# Designing a nanobody against a PadR-family protein

The target was the transcription regulator PadR N-terminal domain-containing protein from Candidatus Bathyarchaeota.

Target sequence: MECTGSAELYLDQLIKRLIINLLDIHLLRILQKKPLWGYKIKKFIETTYGIKIRHSILYPTLNELEKNGFLDSQKKTKSGRVRKVYKITEKGKKYIESYYYILNDQIHNKDLI

Starting nanobody sequence: QVQLVESGGGLVQAEGSLRLSCLVSGDVFNINTMGWYRQAPGKQREFVARIYLESLIFYADSVRGRFTISKDNSKKTLYLQMGSLQPEDTAVYYCRLLYEGEYWGQGTQVTVSS

All structures here were modelled, and all effects on binding were predicted from them rather than measured.

## CDR1 and CDR3 at target residues 43 to 52

The first trial made the edit T33N in the binder's CDR1 (numbering is sequential along each chain). Thr33 had no assignable contacts, because the starting design could not be placed reliably on the target. The variant ranked better and became the working design. Asn33 only grazed target Tyr49 and Gly50, but its amide reaches farther than a threonine hydroxyl and may have suited the backbone there.

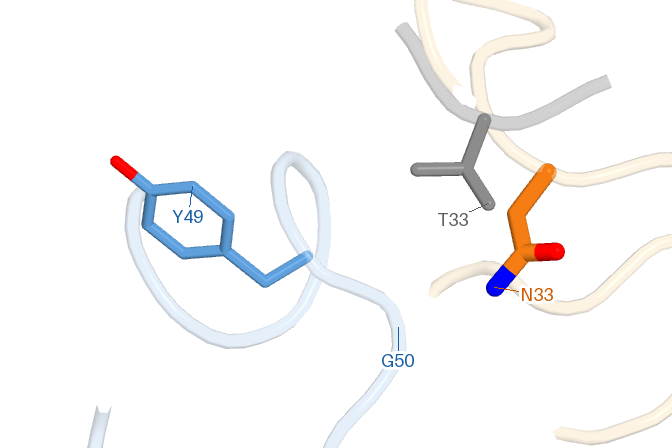
T33N beside target Tyr49 and Gly50, with the old side chain in gray, the new one in orange and target residues in blue. Only one of the repeated predictions is pictured each time, with dashes for its possible hydrogen bonds; the description keeps to bonds found in a majority of the models.

Trial 2 tested E100G in CDR3, where Glu100 formed a salt bridge with target Lys43 and a backbone hydrogen bond to target Lys52. The ranking hardly moved, and the edit was not kept. Gly100 retained the bond to Lys52 and paired its backbone with that of target Glu46, while binder Leu98 settled against target Gly50. These gains may have roughly offset the lost salt bridge.

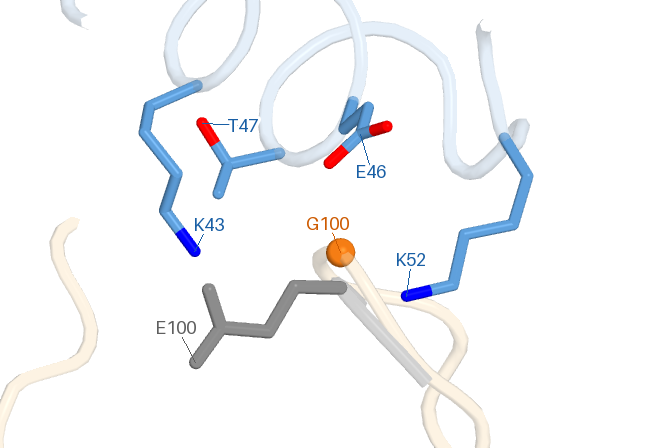
E100G with target Lys43, Glu46, Thr47 and Lys52.

## The acidic patch at target Glu8 and Asp12

In trial 3, R50Y replaced a CDR2 arginine that formed salt bridges with target Glu8 and Asp12 and lay against Glu8 and Leu11. The variant was expected to be a weaker binder, so Arg50 stayed. Tyr50 found no lasting contact, and the nanobody shifted, losing backbone hydrogen bonds from its Ser55 and Ile57 to the target's N-terminus. New contacts appeared, including a salt bridge from binder Arg96 to target Asp12, but they apparently could not make up for removing a positive charge that served both carboxylates.

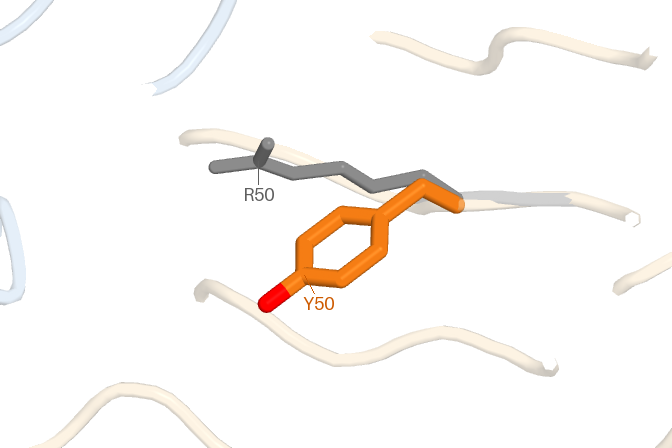
R50Y, with the old binder superimposed on the new pose.

Trial 4 introduced L98S in CDR3, where Leu98 lightly touched target Asp12 and Gly50. This design ranked worse and was set aside. Ser98 merely brushed Gly50, and although binder Glu100 gained packing against target Thr47, it lost its backbone bond to target Lys52. Binder Tyr52 also left target Leu11, and binder Arg64 left target Cys3. The bulk of leucine may therefore have helped to position other parts of the interface.

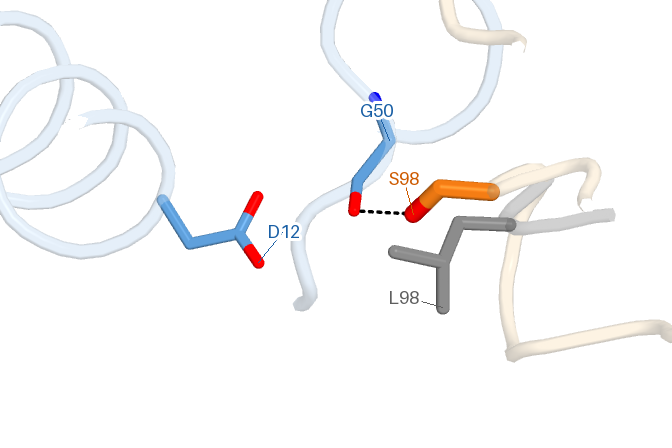
L98S near target Asp12 and Gly50.

## CDR2 and CDR1 around target Leu11, Ile15 and Tyr49

Trial 5 combined two CDR2 edits, Y52F and F58R. Tyr52 had rested against target Leu11, Ile15 and Tyr49, and Phe58 against target Cys3, Ala7, Glu8 and Leu11. The pair ranked better, and both edits joined Asn33 in the working design.

Phe52 kept the contacts with Ile15 and Tyr49, and Arg58 kept only Leu11. The pose shifted, giving up the backbone pairing with target Met1 and Cys3. In exchange, binder Asn33 hydrogen-bonded to the backbone of target Tyr49, binder Tyr37 bonded to target Glu8, and binder Leu98 pressed against target Gly50. The new seating probably favored the helices and adjoining loop over the N-terminal tail, although this trial alone could not divide the credit between the edits.

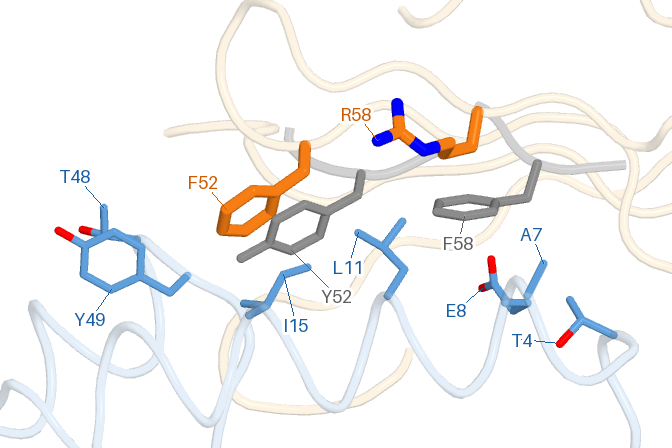
Y52F and F58R among target residues including Glu8, Leu11, Ile15 and Tyr49.

The edit in trial 6, I57K, changed a CDR2 isoleucine that now had no consistent contact with the target. The variant ranked far worse and was dropped. No reliable binding arrangement emerged, and direct contacts did not explain why. Isoleucine favors extended backbone conformations and may have supported the shape of CDR2.

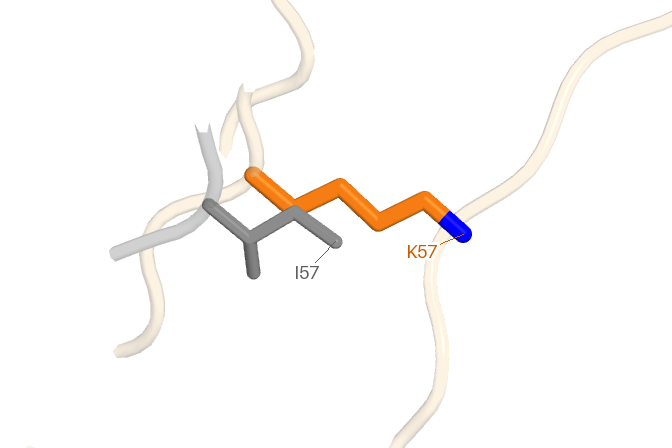
Close-up of the binder's I57K edit.

Trial 7 applied N33T, reversing the first edit at a residue now hydrogen-bonded to the backbone of target Tyr49. A much weaker binder was expected, and Asn33 was retained. With threonine restored, the nanobody again lacked a dependable pose. This supported the inference that the length and bonding geometry of the amide helped to anchor CDR1.

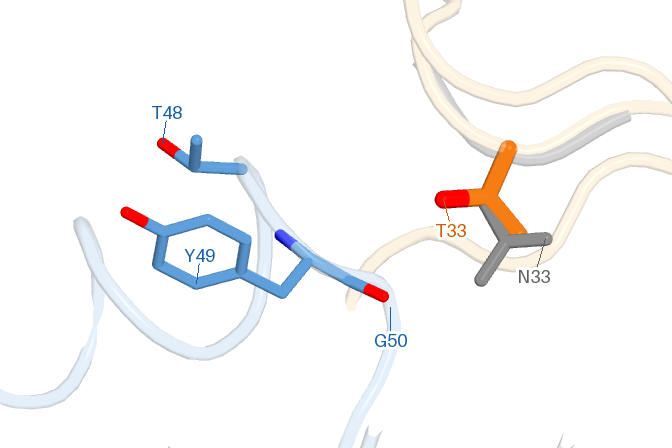
N33T laid onto the earlier pose, with target Thr48, Tyr49 and Gly50.

Trial 8 paired F52V with R58F, at positions where Phe52 contacted target Ile15 and Tyr49 and Arg58 contacted target Leu11. The combination ranked far worse, and neither edit was kept. The complex could not be modelled with confidence. Valine may have been too short to span Ile15 and Tyr49, or phenylalanine at position 58 may have fitted the shifted pose poorly; the trial did not separate these possibilities.

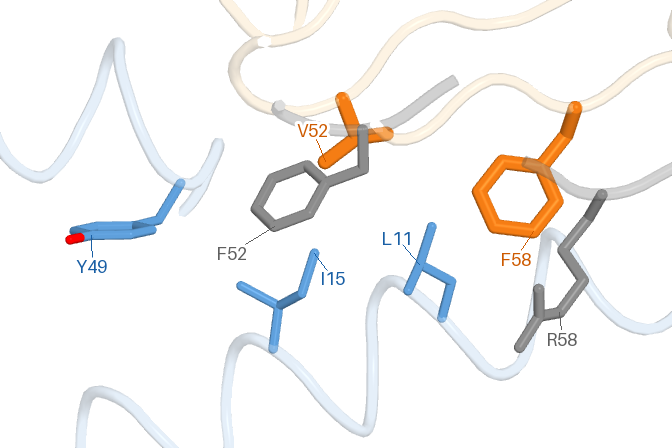
F52V and R58F with target Leu11, Ile15 and Tyr49.

## The contacts at target Thr47 and Leu11

In trial 9, N30Y exchanged a CDR1 asparagine that hydrogen-bonded to the backbone of target Thr47. The two designs ranked about the same, so the working design stood. Tyr30 made no steady contact with the target, which suggested that the lost bond had contributed little.

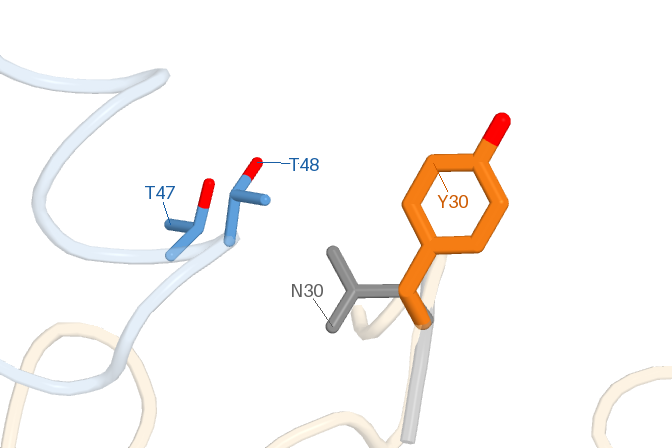
N30Y near target Thr47 and Thr48.

Trial 10 made the edit Y99D in CDR3, where Tyr99 lay against target Thr47. The result was expected to be a much weaker binder and was discarded. It had no well-defined position on the target. Aspartate offers little packing surface, and its charge may have been unfavorable near target Glu46.

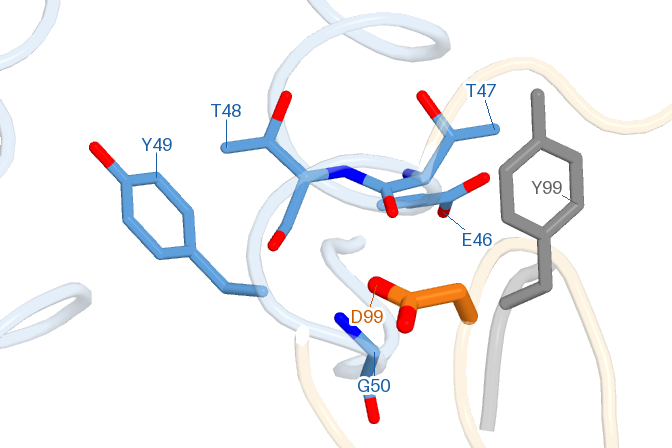
Y99D laid onto the earlier pose, with target residues Glu46 through Gly50.

Trial 11 tested L56R in CDR2, where Leu56 packed against target Leu11. This variant ranked far below the working design, which kept its leucine. No trustworthy pose was found. A likely reason was that a long, charged side chain disrupted a nonpolar contact between two leucines.

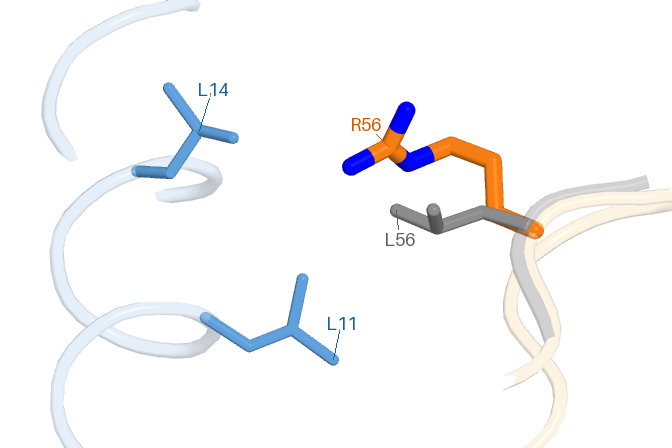
L56R laid onto the earlier pose, with target Leu11 and Leu14.

With Y99V, trial 12 replaced the tyrosine resting on target Thr47 with a small hydrophobic residue. The design ranked far worse and was not pursued. Its placement on the target was uncertain. Because valine is uncharged, charge alone seemed unlikely to explain the sensitivity of this position, and the broad surface of the ring probably mattered.

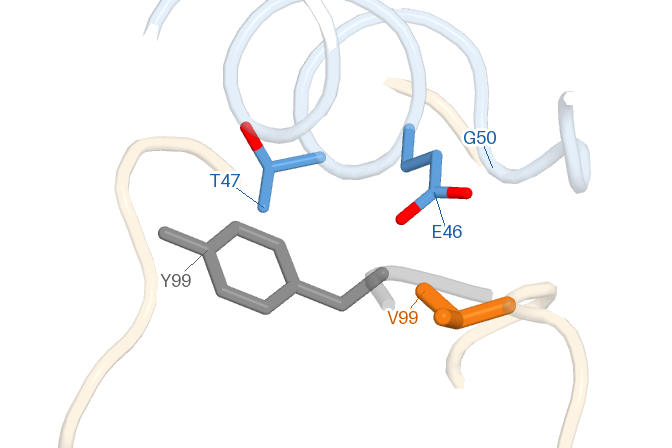
Y99V laid onto the earlier pose, with target Glu46, Thr47 and Gly50.

## The helix end and loop from target Glu46 to Lys52

Trial 13 applied E100G to the working design, which had acquired Phe52 and Arg58 since trial 2. Here Glu100 formed a salt bridge with target Lys43 and leaned on target Thr47. The variant was expected to be a stronger binder and became the working design.

As before, Gly100 made backbone hydrogen bonds with target Glu46 and Lys52. Glycine permits unusual backbone angles and may have let CDR3 fit closely around the helix end. Its contacts did not explain why the same edit had earlier been neutral, but the benefit may have depended on the pose adopted in trial 5.

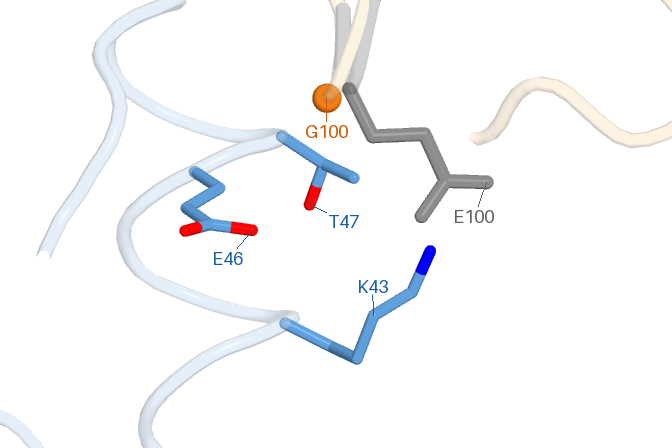
E100G with target Lys43, Glu46 and Thr47.

Trial 14 introduced L98Y at the CDR3 leucine that sat against target Gly50. It ranked far worse, and Leu98 remained. The variant could not be placed convincingly, perhaps because the ring was too large for so close an approach to the target backbone. Together with the serine result, this pointed to a preference for a medium-sized nonpolar side chain.

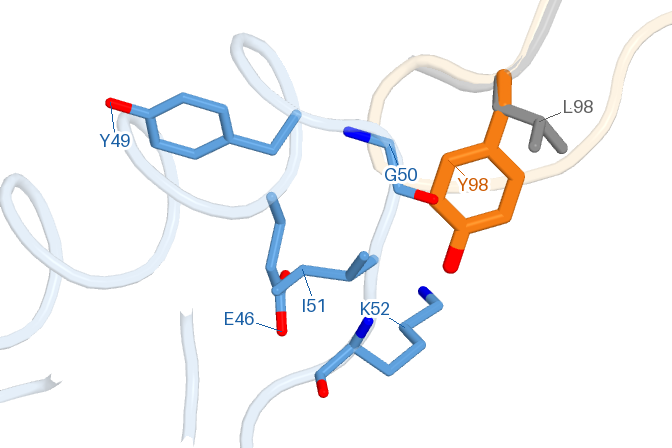
L98Y laid onto the earlier pose, with target Glu46 and Tyr49 through Lys52.

In trial 15, N32Y replaced a CDR1 asparagine that hydrogen-bonded to the backbone of target Thr48. The edit was expected to give a far weaker binder and was rejected. No dependable complex emerged, plausibly because tyrosine could not reproduce the short polar contact without crowding the helix end. The same substitution had been tolerated at binder Asn30, so similar-looking contacts did not imply equal importance.

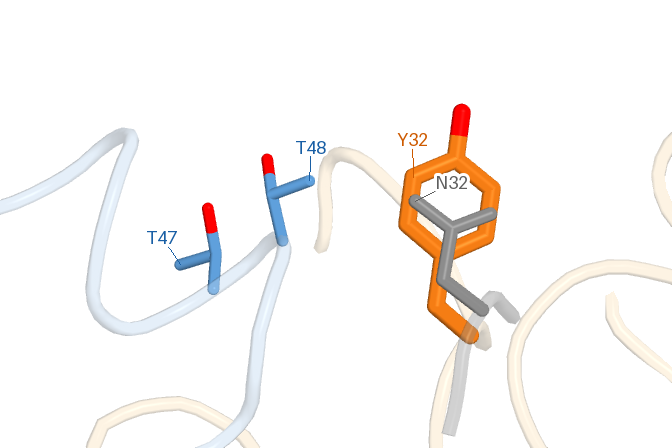
N32Y near target Thr47 and Thr48.

## The packing surfaces of CDR2 and CDR3

Trial 16 made the edit F52Y, restoring a hydroxyl to the CDR2 ring that contacted target Ile15 and Tyr49. The variant ranked worse, so Phe52 was kept. Tyr52 preserved both contacts and added a hydrogen bond to the backbone of Tyr49. However, binder Asn33 lost its own bond to that backbone, and binder Leu98 lost its packing against target Gly50. The hydroxyl may have displaced a more useful partner, which suggested that Y52F had contributed to the gain in trial 5.

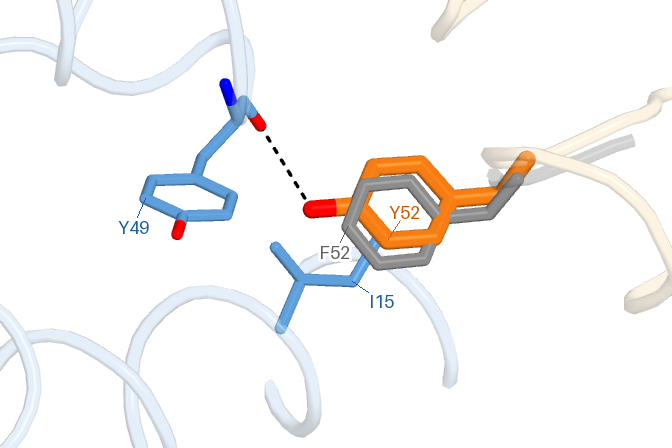
F52Y with target Ile15 and Tyr49.

Trial 17 tested R58M in CDR2, where Arg58 by now only skimmed target Leu11. The ranking was essentially unchanged, and arginine stayed. Met58 packed against target Ala7, Glu8 and Leu11 without any evident advantage. The positive charge thus seemed dispensable, with a flexible, unbranched side chain being sufficient.

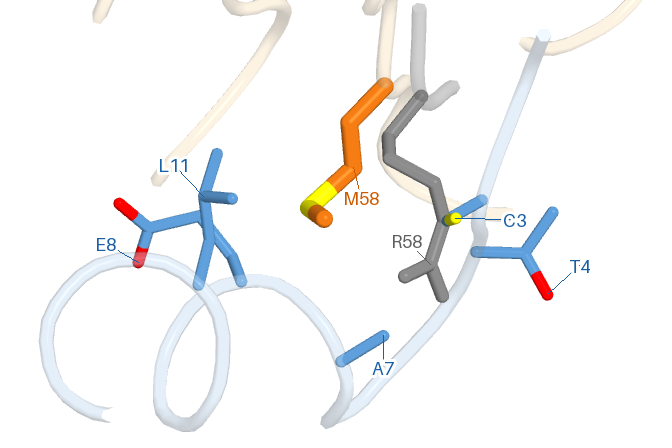
R58M with target Cys3, Thr4, Ala7, Glu8 and Leu11.

The edit in trial 18, Y99A, removed the CDR3 ring that lay against target Thr47. This design was expected to be a weaker binder and was not adopted. Ala99 still touched Thr47, and binder residues 27 to 29 picked up contacts with target Lys43 and Thr47. Meanwhile, binder Asn32 lost its bond to target Thr48, and binder Tyr37 lost its hold on target Glu8.

The ring therefore appeared to help seat the wider interface. Alanine cost less than aspartate or valine had, but it was tested alongside Gly100, so the three were not strictly comparable.

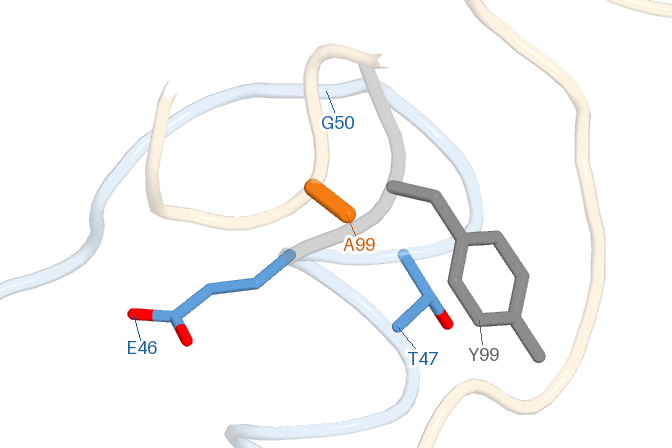
Y99A with target Glu46, Thr47 and Gly50.

Trial 19 introduced R58W at the CDR2 arginine that lightly touched target Leu11. It ranked far worse, leaving the working design unchanged. Trp58 packed against target Cys3 and Leu11, and binder Arg96 gained a salt bridge with target Asp12, but binder Leu56 lost its contact with Leu11. The rigid indole may have crowded out Leu56 where arginine and methionine could bend aside.

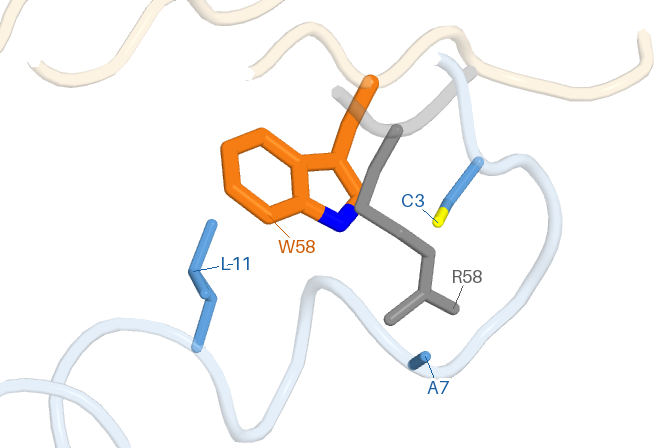
R58W with target Cys3, Ala7 and Leu11.

## The whole interface

The best design overall was that of trial 13, carrying T33N, Y52F, F58R and E100G. It ranked far better than the starting nanobody, although its interface was predicted with only moderate confidence.

Final nanobody sequence: QVQLVESGGGLVQAEGSLRLSCLVSGDVFNINNMGWYRQAPGKQREFVARIFLESLIRYADSVRGRFTISKDNSKKTLYLQMGSLQPEDTAVYYCRLLYGGEYWGQGTQVTVSS

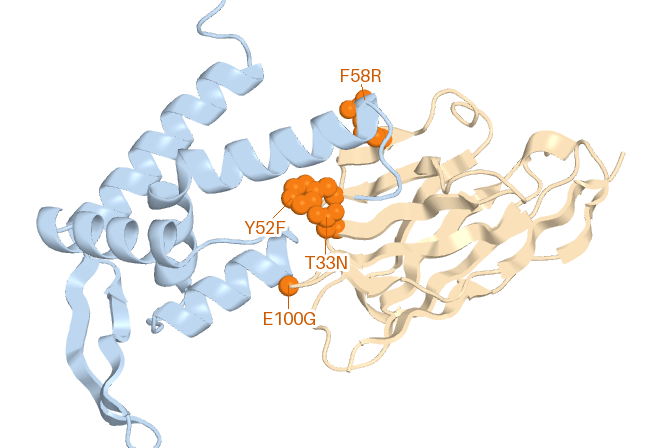
The final complex, with the target in pale blue, the binder in pale orange and side chains that differ from the start as orange spheres.

The predictions favored a binder that met the target's acidic patch with positive and polar groups. Binder Arg50 bridged target Glu8 and Asp12, while binder Arg96 and the framework residues Tyr37 and Phe47 also engaged Glu8. Of these, only Arg50 was tested by an edit.

Against target Leu11, Ile15 and Tyr49, the predictions favored nonpolar side chains: leucine at binder position 56 and phenylalanine at 52, accompanied by the untested Leu53. Position 58 accepted a flexible arginine or methionine.

Along target residues 46 to 52, they favored a close fit to the backbone. Binder Asn32 and Asn33 supplied compact hydrogen-bonding amides, Gly100 bonded through its own backbone, and Leu98 and Tyr99 covered target Gly50 and Thr47, respectively.

The changes to avoid in the binder were tyrosine at 32, 50, 52 or 98, threonine at 33, positive charge at 56 or 57, tryptophan at 58, and smaller side chains at 98 or 99. In these predictions, a new contact often failed to pay for the established one it displaced.